Q: The target is an Lrp/AsnC ligand binding domain-containing protein from Jannaschia, and the binder is an 86-residue minibinder. The structures and binding outcomes discussed here are all computed; none has been measured.
Target sequence (possibly one domain of the protein): MHCVFVQIRCRPGTTYAVADAIVLREIHSELYSTSGEFDLLMKLYIPEGADTGRFINDNLLDIDGIERTFTTITFNTF
Starting binder, the first template: SNIAHVAEVLEMFGEPAMLERSAAKEPEFLKQYEAAKEFVESGGELSEEAKELFKRQYEKYENATASDPPGMLILFFIAVVMQAAQ

Modelled complex:
């Protein structure tokens, strides 16, 4: 497994509902409220052999209120 | 590389309360912050010294959790820069 971060921008007024949907799906290891262009920061572990983009999209696809996501993959070296 | 994303994350961490909290958590955070600024200003270059700093700091924070929000945010900062420098 490897770790990724996903920043999530939510439609105004939907942030708590989006956060609840993520929690109920139990796909995250960590979820945190942030300021700025994004509202939520999610840390998750990607299963060995899974495509990162596909895994994230499949798990977020039907959550109403998500306007934008940005995925940051972790690297242990340059 | 995604240099614009690094610049956006720098604005988030540059807010006074965030910067103070991050620096209080990690003694070398200001070095990380300045190295990321230089990365953006140089158009995507990290010195060998900066690369060693981020690698060392990744190892320090790789297991941070939400019970340590400042540590998790530091790991996120590191991840943003390391991804952009790929």
């Amino acid at each position: 497994m490897h770790c990724v971060f996903v920043q999530i921008r939510c439609r105004p007024g939907t942030t708590y509902a989006v956060a609840d949907a993520i929690v109920l799906r139990e796909i995250h290891s960590e979820l945190y409220s942030t300021s700025g262009e994004f509202d939520l920061l999610m840390k998750l572990y990607i299963p060995e052999g899974a495509d990162t983009g596909r895994f994230i999209n499949d798990n977020l696809l039907d959550i109403d209120g998500i306007e934008r996501t940005f995925t940051t993959i972790t690297f242990n070296t340059f | 590389s995604n240099i614009a994303h690094v610049a956006e994350v720098l604005e988030m961490f540059g807010e006074p309360a965030m910067l103070e909290r991050s620096a209080a958590k990690e003694p070398e955070f200001l070095k990380q912050y300045e190295a990321a600024k230089e990365f953006v200003e140089s158009g995507g270059e990290l010195s060998e010294e900066a690369k060693e700093l981020f690698k060392r700091q990744y190892e320090k924070y790789e297991n941070a959790t939400a019970s340590d929000p400042p540590g998790m945010l530091i790991l996120f900062f590191i991840a943003v820069v390391m991804q952009a420098a790929q």

Q: Take K55L + M72E + F76V. On the binder, Lys55 in helix 4 only grazes the target's Asn76, Thr77 and Phe78. Met72 in helix 5 lies against target Phe5, Glu30 and Tyr32, and Phe76 in the same helix covers target Phe5, Gln7 and Leu41. Does this variant show enhanced predicted affinity over the template?

A: No, predicted affinity is greatly diminished, and the template stays. The model finds no reliable placement for the variant, so there are no new contacts to read. A likely reason is that M72E puts a negative charge among nonpolar residues and near target Glu30, while F76V shrinks a large side chain. The three substitutions came together, so the blame can't be divided.

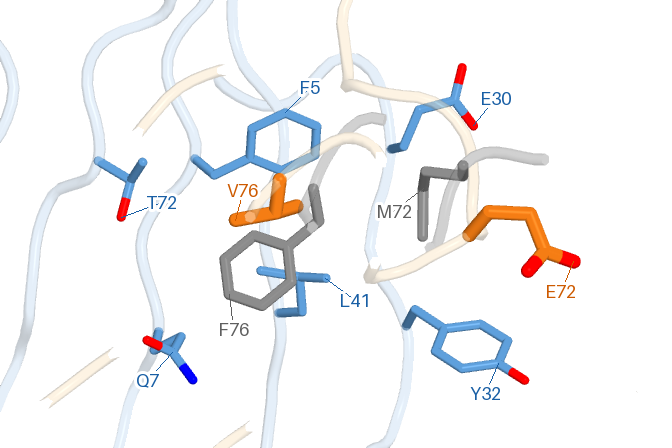
Close-up of M72E + F76V, laid onto the earlier design's pose, with the old side chains gray, the new ones orange and the target's Phe5, Gln7, Glu30, Tyr32, Leu41 and Thr72 blue. The close-ups each come from a single predicted structure, whose polar contacts are dashed; the description keeps to bonds found in a majority of the models.

Q: Next is L19R + Q32L + L73F. Binder Leu19 in helix 2 and Gln32 in helix 3 have no steady contact with the target. Leu73 in helix 5 rests on target Tyr32. If I introduce all three, does predicted binding go down?

A: No, it is predicted to go up, and all three substitutions carry forward in a new template. Phe73 now reaches target Tyr32, Thr34 and Leu41, and binder Glu8 gains a salt bridge with target Arg68. Some contacts of binder Pro69, Met72 and Ala79 are lost. The larger aromatic ring plausibly helps by covering more nonpolar surface, but positions 19 and 32 changed too, still without touching the target.

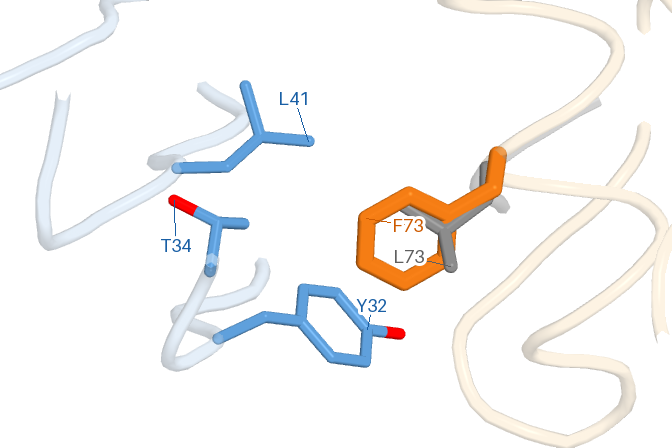
Close-up of L73F with the target's Tyr32, Thr34 and Leu41.

Q: Now A79K alone. Ala79, in helix 5 of the binder, sits against target Thr74. Does predicted binding survive intact?

A: No, it weakens severely in the prediction, and the template is kept. The modelled complex no longer settles into a dependable arrangement. Lysine is much longer than alanine and charged, so the likely problem is too little room for it where the helix meets the target.

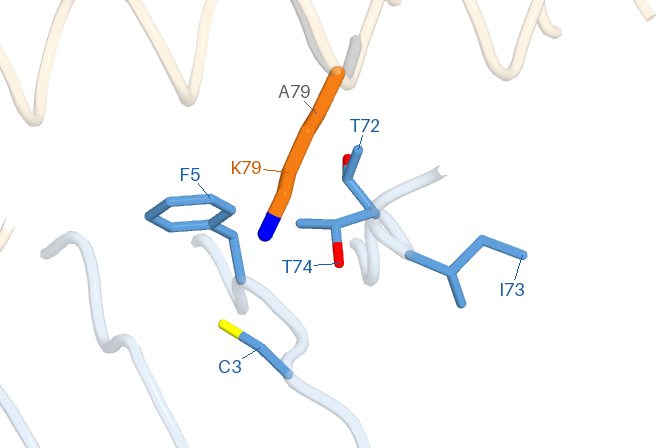
Close-up of A79K, laid onto the earlier design's pose, with the target's Cys3, Phe5, Thr72, Ile73 and Thr74.

Q: Consider H5Q + E8Q + F73L. In helix 1 of the binder, His5 hydrogen-bonds to target Gln7 and lies on target Phe70. Glu8 forms the salt bridge with target Arg68, though it also sits against target Glu37, a like charge. Phe73 covers target Tyr32, Thr34 and Leu41. How does the variant compare with the template in predicted binding?

A: It is predicted to bind far worse, so the template is unchanged. No trustworthy pose emerges. Glutamine at position 8 has no charge to pair with Arg68, and F73L gives back the aromatic ring. Either could contribute, as could the loss of His5, and nothing here separates them.

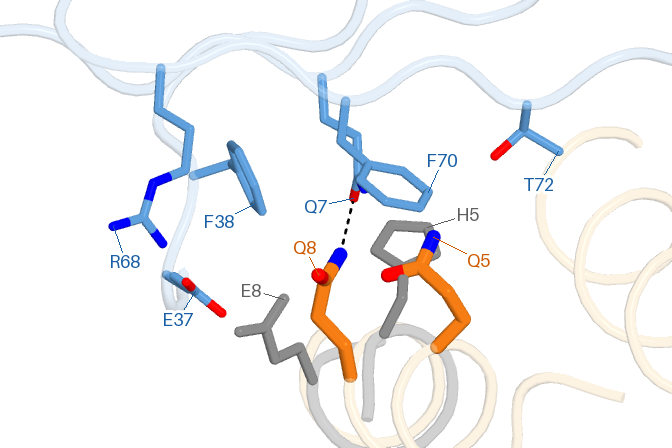
Close-up of H5Q + E8Q with the target's Gln7, Glu37, Phe38, Arg68, Phe70 and Thr72.

Q: Then Q86W, at the binder's C-terminal end. Gln86 is in a loop and rests on target Phe75. Does the substitution make this a weaker binder in the prediction?

A: Yes, weaker by a plain margin, and Gln86 stays in the template. Trp86 still lies on Phe75, but the surroundings shift. Binder Leu46 and Lys51 lose target Phe78, and Tyr58 trades target Asn76 for Thr74 and Phe78. Perhaps the bulky ring disturbs its neighbours more than its own contact repays.

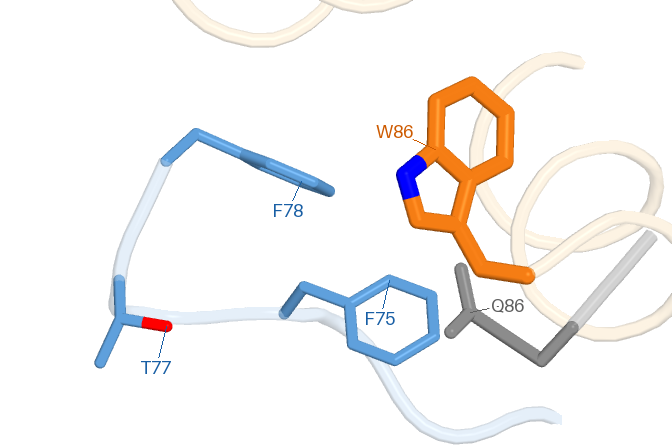
Close-up of Q86W with the target's Phe75, Thr77 and Phe78.

Q: What about F76V by itself? Phe76 in binder helix 5 still covers target Phe5, Gln7 and Leu41. How would predicted binding shift?

A: It would probably weaken a great deal, and the template holds. The model loses its confident placement with this one substitution. Valine is smaller and has no aromatic ring, so it probably leaves part of that surface uncovered.

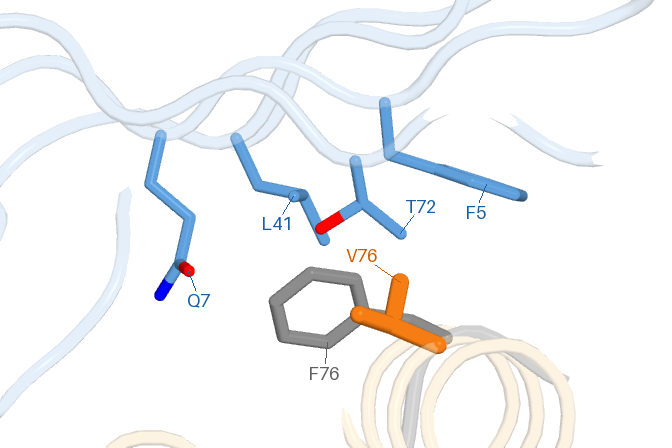
Close-up of F76V with the target's Phe5, Gln7, Leu41 and Thr72.

Q: Turn to helix 4 of the binder with F54W + K55R + Y58V. Phe54 packs against target Phe78, and Lys55 only brushes it. Tyr58 lies on target Phe75 and Asn76, and its side chain hydrogen-bonds to the backbone of Phe75. Does the variant show enhanced predicted affinity?

A: No, predicted affinity is much diminished, and none of the three is kept. The variant has no well-defined pose. Valine cannot make the hydrogen bond that Tyr58 made, which is one plausible cost, but the larger Trp54 and the arginine arrived with it.

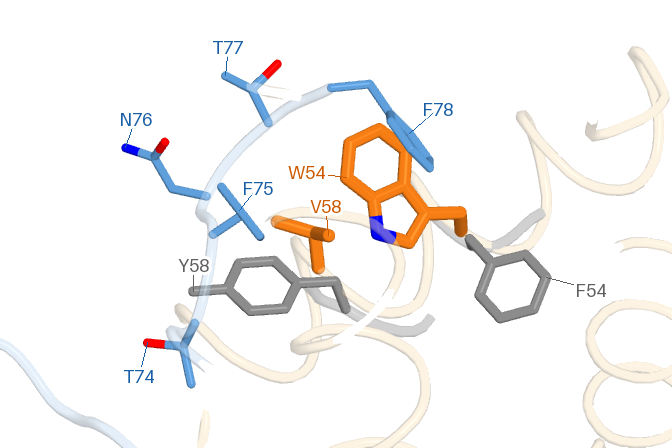
Close-up of F54W + Y58V, laid onto the earlier design's pose, with the target's Thr74, Phe75, Asn76, Thr77 and Phe78.

Q: And R21E + N63H + A64V? Binder Arg21 in helix 2 and Asn63 in a loop have no steady contact with the target. Ala64, in the same loop, makes a backbone hydrogen bond to target Lys43. Does predicted binding go down?

A: No, it is predicted to rise, and the three substitutions join the template. Val64 keeps the backbone bond to Lys43, as a backbone contact can when only the side chain changes. Glu21 and His63 still touch nothing steadily. Binder Tyr58 gains target Thr74 and Pro69 regains Tyr32, while Ala66 loses its backbone bond to target Glu30. These mixed changes don't clearly explain the gain.

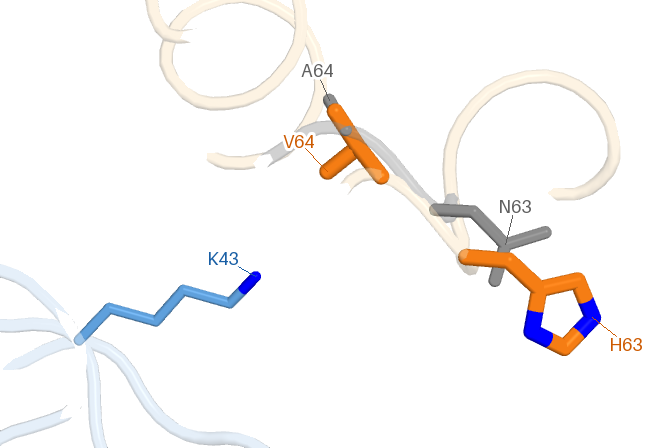
Close-up of N63H + A64V with the target's Lys43.

Q: Next, M12I + Y58D + F76Y. Binder Met12 in helix 1 sits on target Thr34. Tyr58 in helix 4 lies against target Thr74, Phe75 and Asn76, and Phe76 in helix 5 covers Phe5, Gln7 and Leu41. Does predicted binding survive intact?

A: No, the prediction is for much weaker binding, and the template stands. The three new side chains can't be placed with confidence. Y58D swaps an aromatic ring for a small negative charge, and F76Y adds a polar hydroxyl to a largely nonpolar contact. Both are plausible costs, though neither is isolated.

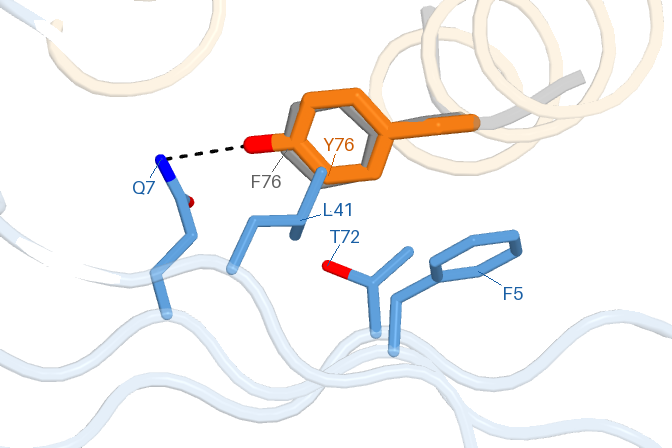
Close-up of F76Y with the target's Phe5, Gln7, Leu41 and Thr72.

Q: Try E20K in helix 2 of the binder, where Glu20 has no steady target contact. How does the variant compare with the template in predicted binding?

A: It is predicted to bind comparably, so the template keeps Glu20. Lys20 also makes no steady contact. Even a reversal of charge seems to matter little here, probably because the side chain is away from the interface.

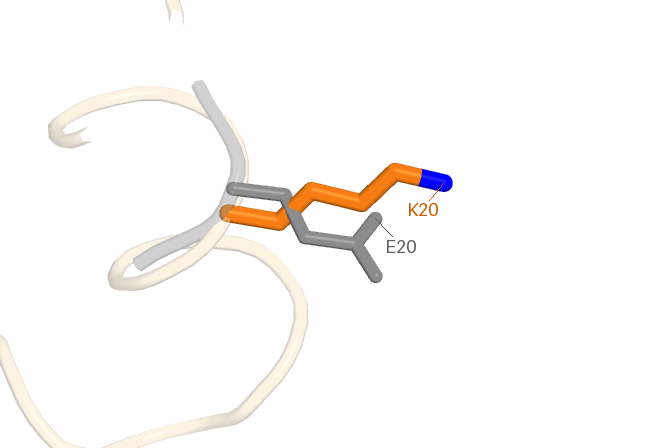
Close-up of E20K, where no target residue is close enough to be drawn.

Q: Now H5R + E45K + Q83M. Binder His5 hydrogen-bonds to target Gln7 and lies on Phe70. Glu45, in a loop, has no steady contact. The side chain of Gln83 in helix 5 hydrogen-bonds to the backbone of target Thr71 and Ile73 and rests on Thr72. Does this make a weaker binder in the prediction?

A: Yes, far weaker, and the template is retained. Arg5 still lies on Phe70 but loses the bond to Gln7. Met83 gains packing on target Phe70, Ile73 and Phe75 and keeps Thr72, yet its side chain cannot hydrogen-bond to the backbone as glutamine did. Contacts from binder Glu8, Met12 and Ala79 also drop away. The lost hydrogen bonds are a reasonable suspect, shared between two positions.

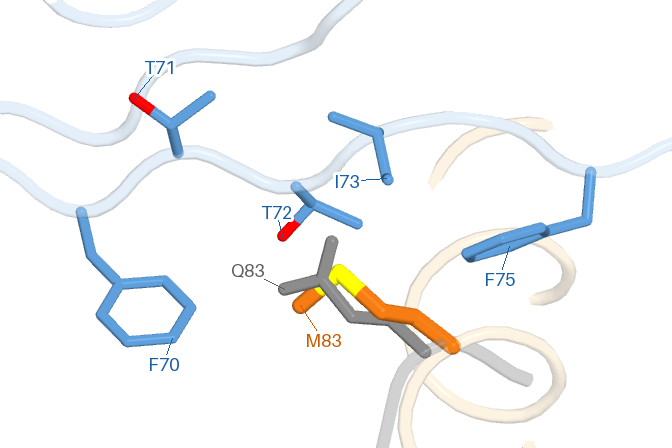
Close-up of Q83M with the target's Phe70, Thr71, Thr72, Ile73 and Phe75.

Q: Helix 5 again, with M72R + M82R + Q83W. Binder Met72 packs against target Phe5, Tyr32 and Leu41, and Met82 against Phe78. Gln83 holds the backbone of Thr71 and Ile73 and touches Thr72. How would predicted binding shift?

A: It would likely weaken drastically, leaving the template as it was. No credible pose is found. Two positive charges replace side chains that sat on mostly nonpolar residues, and tryptophan is much bulkier than glutamine. Any of these could be at fault.

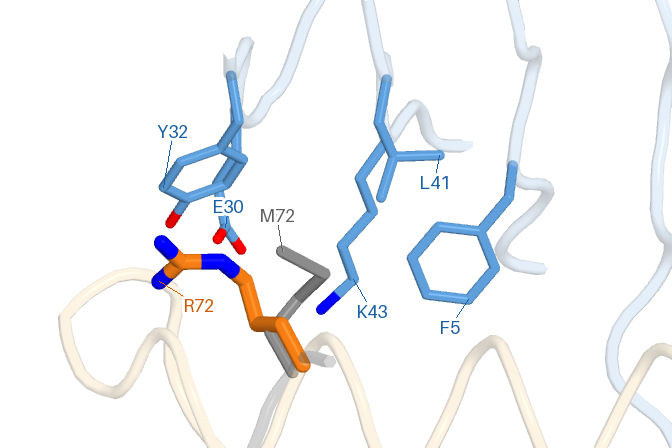
Close-up of M72R, laid onto the earlier design's pose, with the target's Phe5, Glu30, Tyr32, Leu41 and Lys43.

Q: Consider F73N alone. Phe73 in binder helix 5 covers target Tyr32, Thr34 and Leu41. Does the variant show enhanced predicted affinity?

A: No, predicted affinity falls sharply, and Phe73 remains. The complex is no longer modelled with confidence. Asparagine is small and polar, so it probably can't replace the nonpolar cover that phenylalanine gives Tyr32 and Leu41.

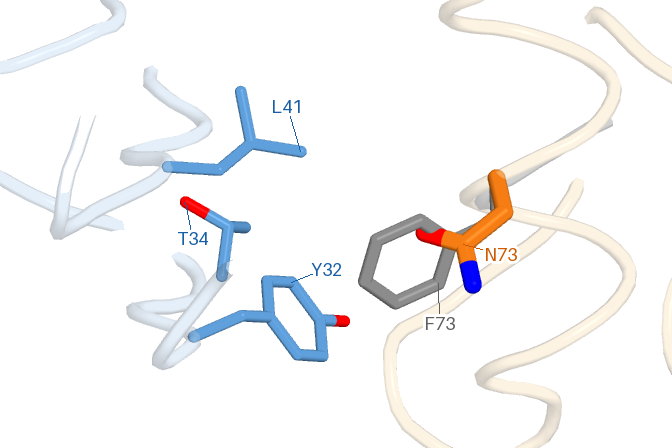
Close-up of F73N with the target's Tyr32, Thr34 and Leu41.

Q: If I introduce E59D in helix 4, where binder Glu59 has no steady contact with the target, does predicted binding go down?

A: No, it is predicted to hold steady, and the template keeps Glu59. Asp59 makes no steady contact either. The charge is the same and the side chain only slightly shorter, so little change is unsurprising.

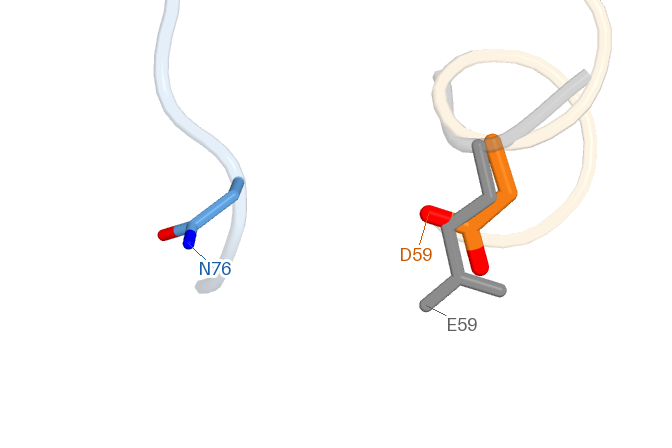
Close-up of E59D with the target's Asn76.

Q: Then V9A + E15D + F76A. Binder Val9 in helix 1 barely reaches target Gln7, and Glu15, in a loop, barely reaches Ser35. Phe76 covers Phe5, Gln7 and Leu41. Does predicted binding survive?

A: No, it is predicted to weaken heavily, and the template is untouched. The interface can't be modelled reliably. F76A removes most of a large side chain from a broad contact, which is the likeliest cost, though the other two substitutions can't be ruled out.

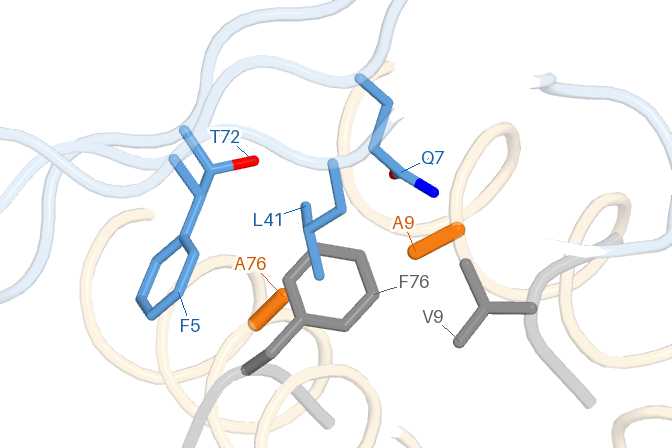
Close-up of V9A + F76A with the target's Phe5, Gln7, Leu41 and Thr72.

Q: What of K55L + P69L + M82Y? Binder Lys55 in helix 4 just touches target Phe78. Pro69, in helix 5, sits on Tyr32, and Met82, farther along that helix, sits on Phe78. How does the variant compare in predicted binding?

A: It is predicted to bind far worse, so the template carries on. Yet all three new side chains keep the old contacts. Around them, binder Leu46 and Lys51 lose Phe78, and Tyr58 exchanges Asn76 for Phe78. Those shifts alone don't account for so large a drop.

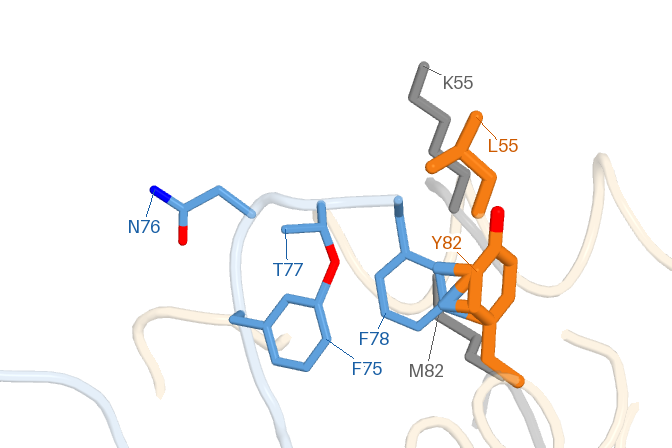
Close-up of K55L + M82Y with the target's Phe75, Asn76, Thr77 and Phe78.

Q: Now L75F alone. Leu75 in helix 5 of the binder packs against target Phe5. Does the substitution make a weaker binder in the prediction?

A: No, a stronger one, and Phe75 enters the template. It keeps target Phe5 and adds Thr74. Nearby, binder Met82 gains Thr77 and Gln86 gains Phe78, while Ala79 loses Thr74. The larger aromatic side chain probably helps by covering more of the target.

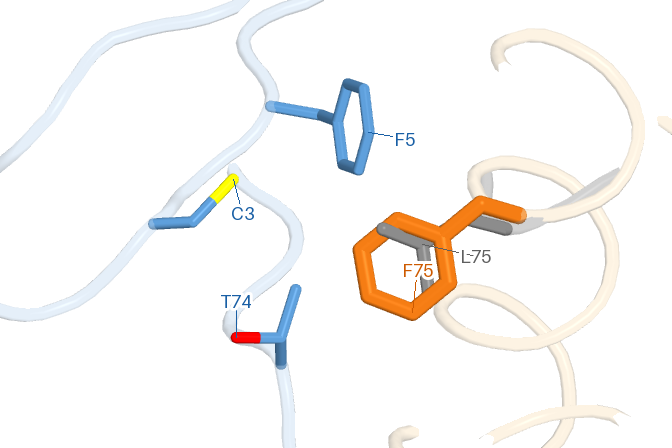
Close-up of L75F with the target's Cys3, Phe5 and Thr74.

Q: Return to position 59 with E59K. In the current template, binder Glu59 just grazes target Asn76. How would predicted binding shift?

A: It would probably strengthen, and Lys59 is carried forward. The new lysine itself has no steady contact. Binder Lys55 gains target Thr77 and Met82 gains Asn76, while Gln86 loses Phe78. Reversing the charge may matter, since E59D kept it and changed nothing, but the contacts don't show how.

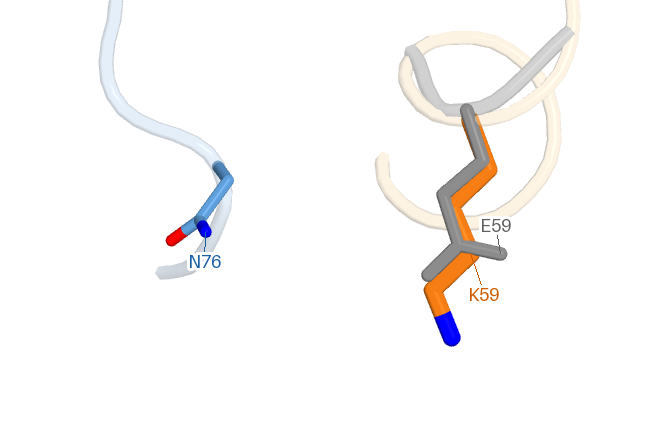
Close-up of E59K with the target's Asn76.

Q: And H5Y + V64S + A85Y? Binder His5 bonds to target Gln7 and lies on Phe70. Val64 makes its backbone bond to Lys43, and Ala85, near the end of helix 5, sits on Phe78. Does the variant show enhanced predicted affinity?

A: No, predicted affinity is far lower, and the template stays. Tyr5 keeps the Gln7 bond and the Phe70 contact, Ser64 keeps its backbone bond, and Tyr85 still touches Phe78. Binder Glu8 loses Glu37, and Lys55 loses Thr77 and Phe78. Added bulk at positions 5 and 85 may disturb the fit, but the contacts don't settle it.

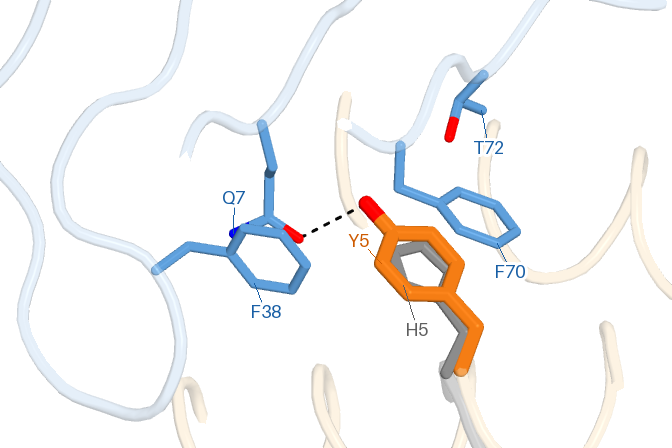
Close-up of H5Y with the target's Gln7, Phe38, Phe70 and Thr72.

Q: Which design stands as the overall best?

A: The template that includes E59K. It carries L19R + R21E + Q32L + E59K + N63H + A64V + L73F + L75F, and is predicted to bind far better than the starting binder.
Overall best sequence: SNIAHVAEVLEMFGEPAMREESAAKEPEFLKLYEAAKEFVESGGELSEEAKELFKRQYKKYEHVTASDPPGMFIFFFIAVVMQAAQ

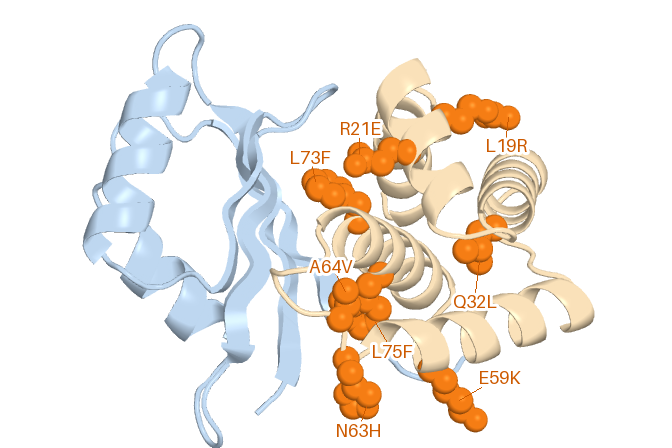
The whole final complex, with the target pale blue, the binder pale orange and the side chains that differ from the start shown as orange spheres.

Q: So what does this target want from a binder?

A: The predictions favor a nonpolar, largely aromatic helix 5 over target Phe5, Tyr32 and Leu41. Phenylalanine suits binder position 76, where valine alone is costly and alanine and tyrosine appear only in failing combinations. It also suits position 73, where asparagine alone is costly, and position 75, where it is favored over leucine. Position 79 favors small alanine over long, charged lysine. Met72 and Met82 probably should stay nonpolar, though their replacements were never tried alone.

Polar groups matter at certain points. Gln83 bonds to the backbone of target Thr71 and Ile73, and His5 to the side chain of Gln7. Every variant that changes either is predicted to be much weaker, but always with other substitutions present. Glu8 pairs with target Arg68, so a negative charge is sensible there, if unproven.

Near target Phe75 to Phe78, keeping Phe54, Tyr58 and Ala85 looks prudent, again on combined evidence. At the chain end, Gln86 is favored over tryptophan. Position 64 holds Lys43 through its backbone and accepts valine.

Away from the interface there is more freedom, as E20K suggests, but E59K shows that a residue without steady contact can still shift the prediction. Above all, the predictions advise against putting charge or small polar groups into the helix 5 contact, or trimming its large side chains.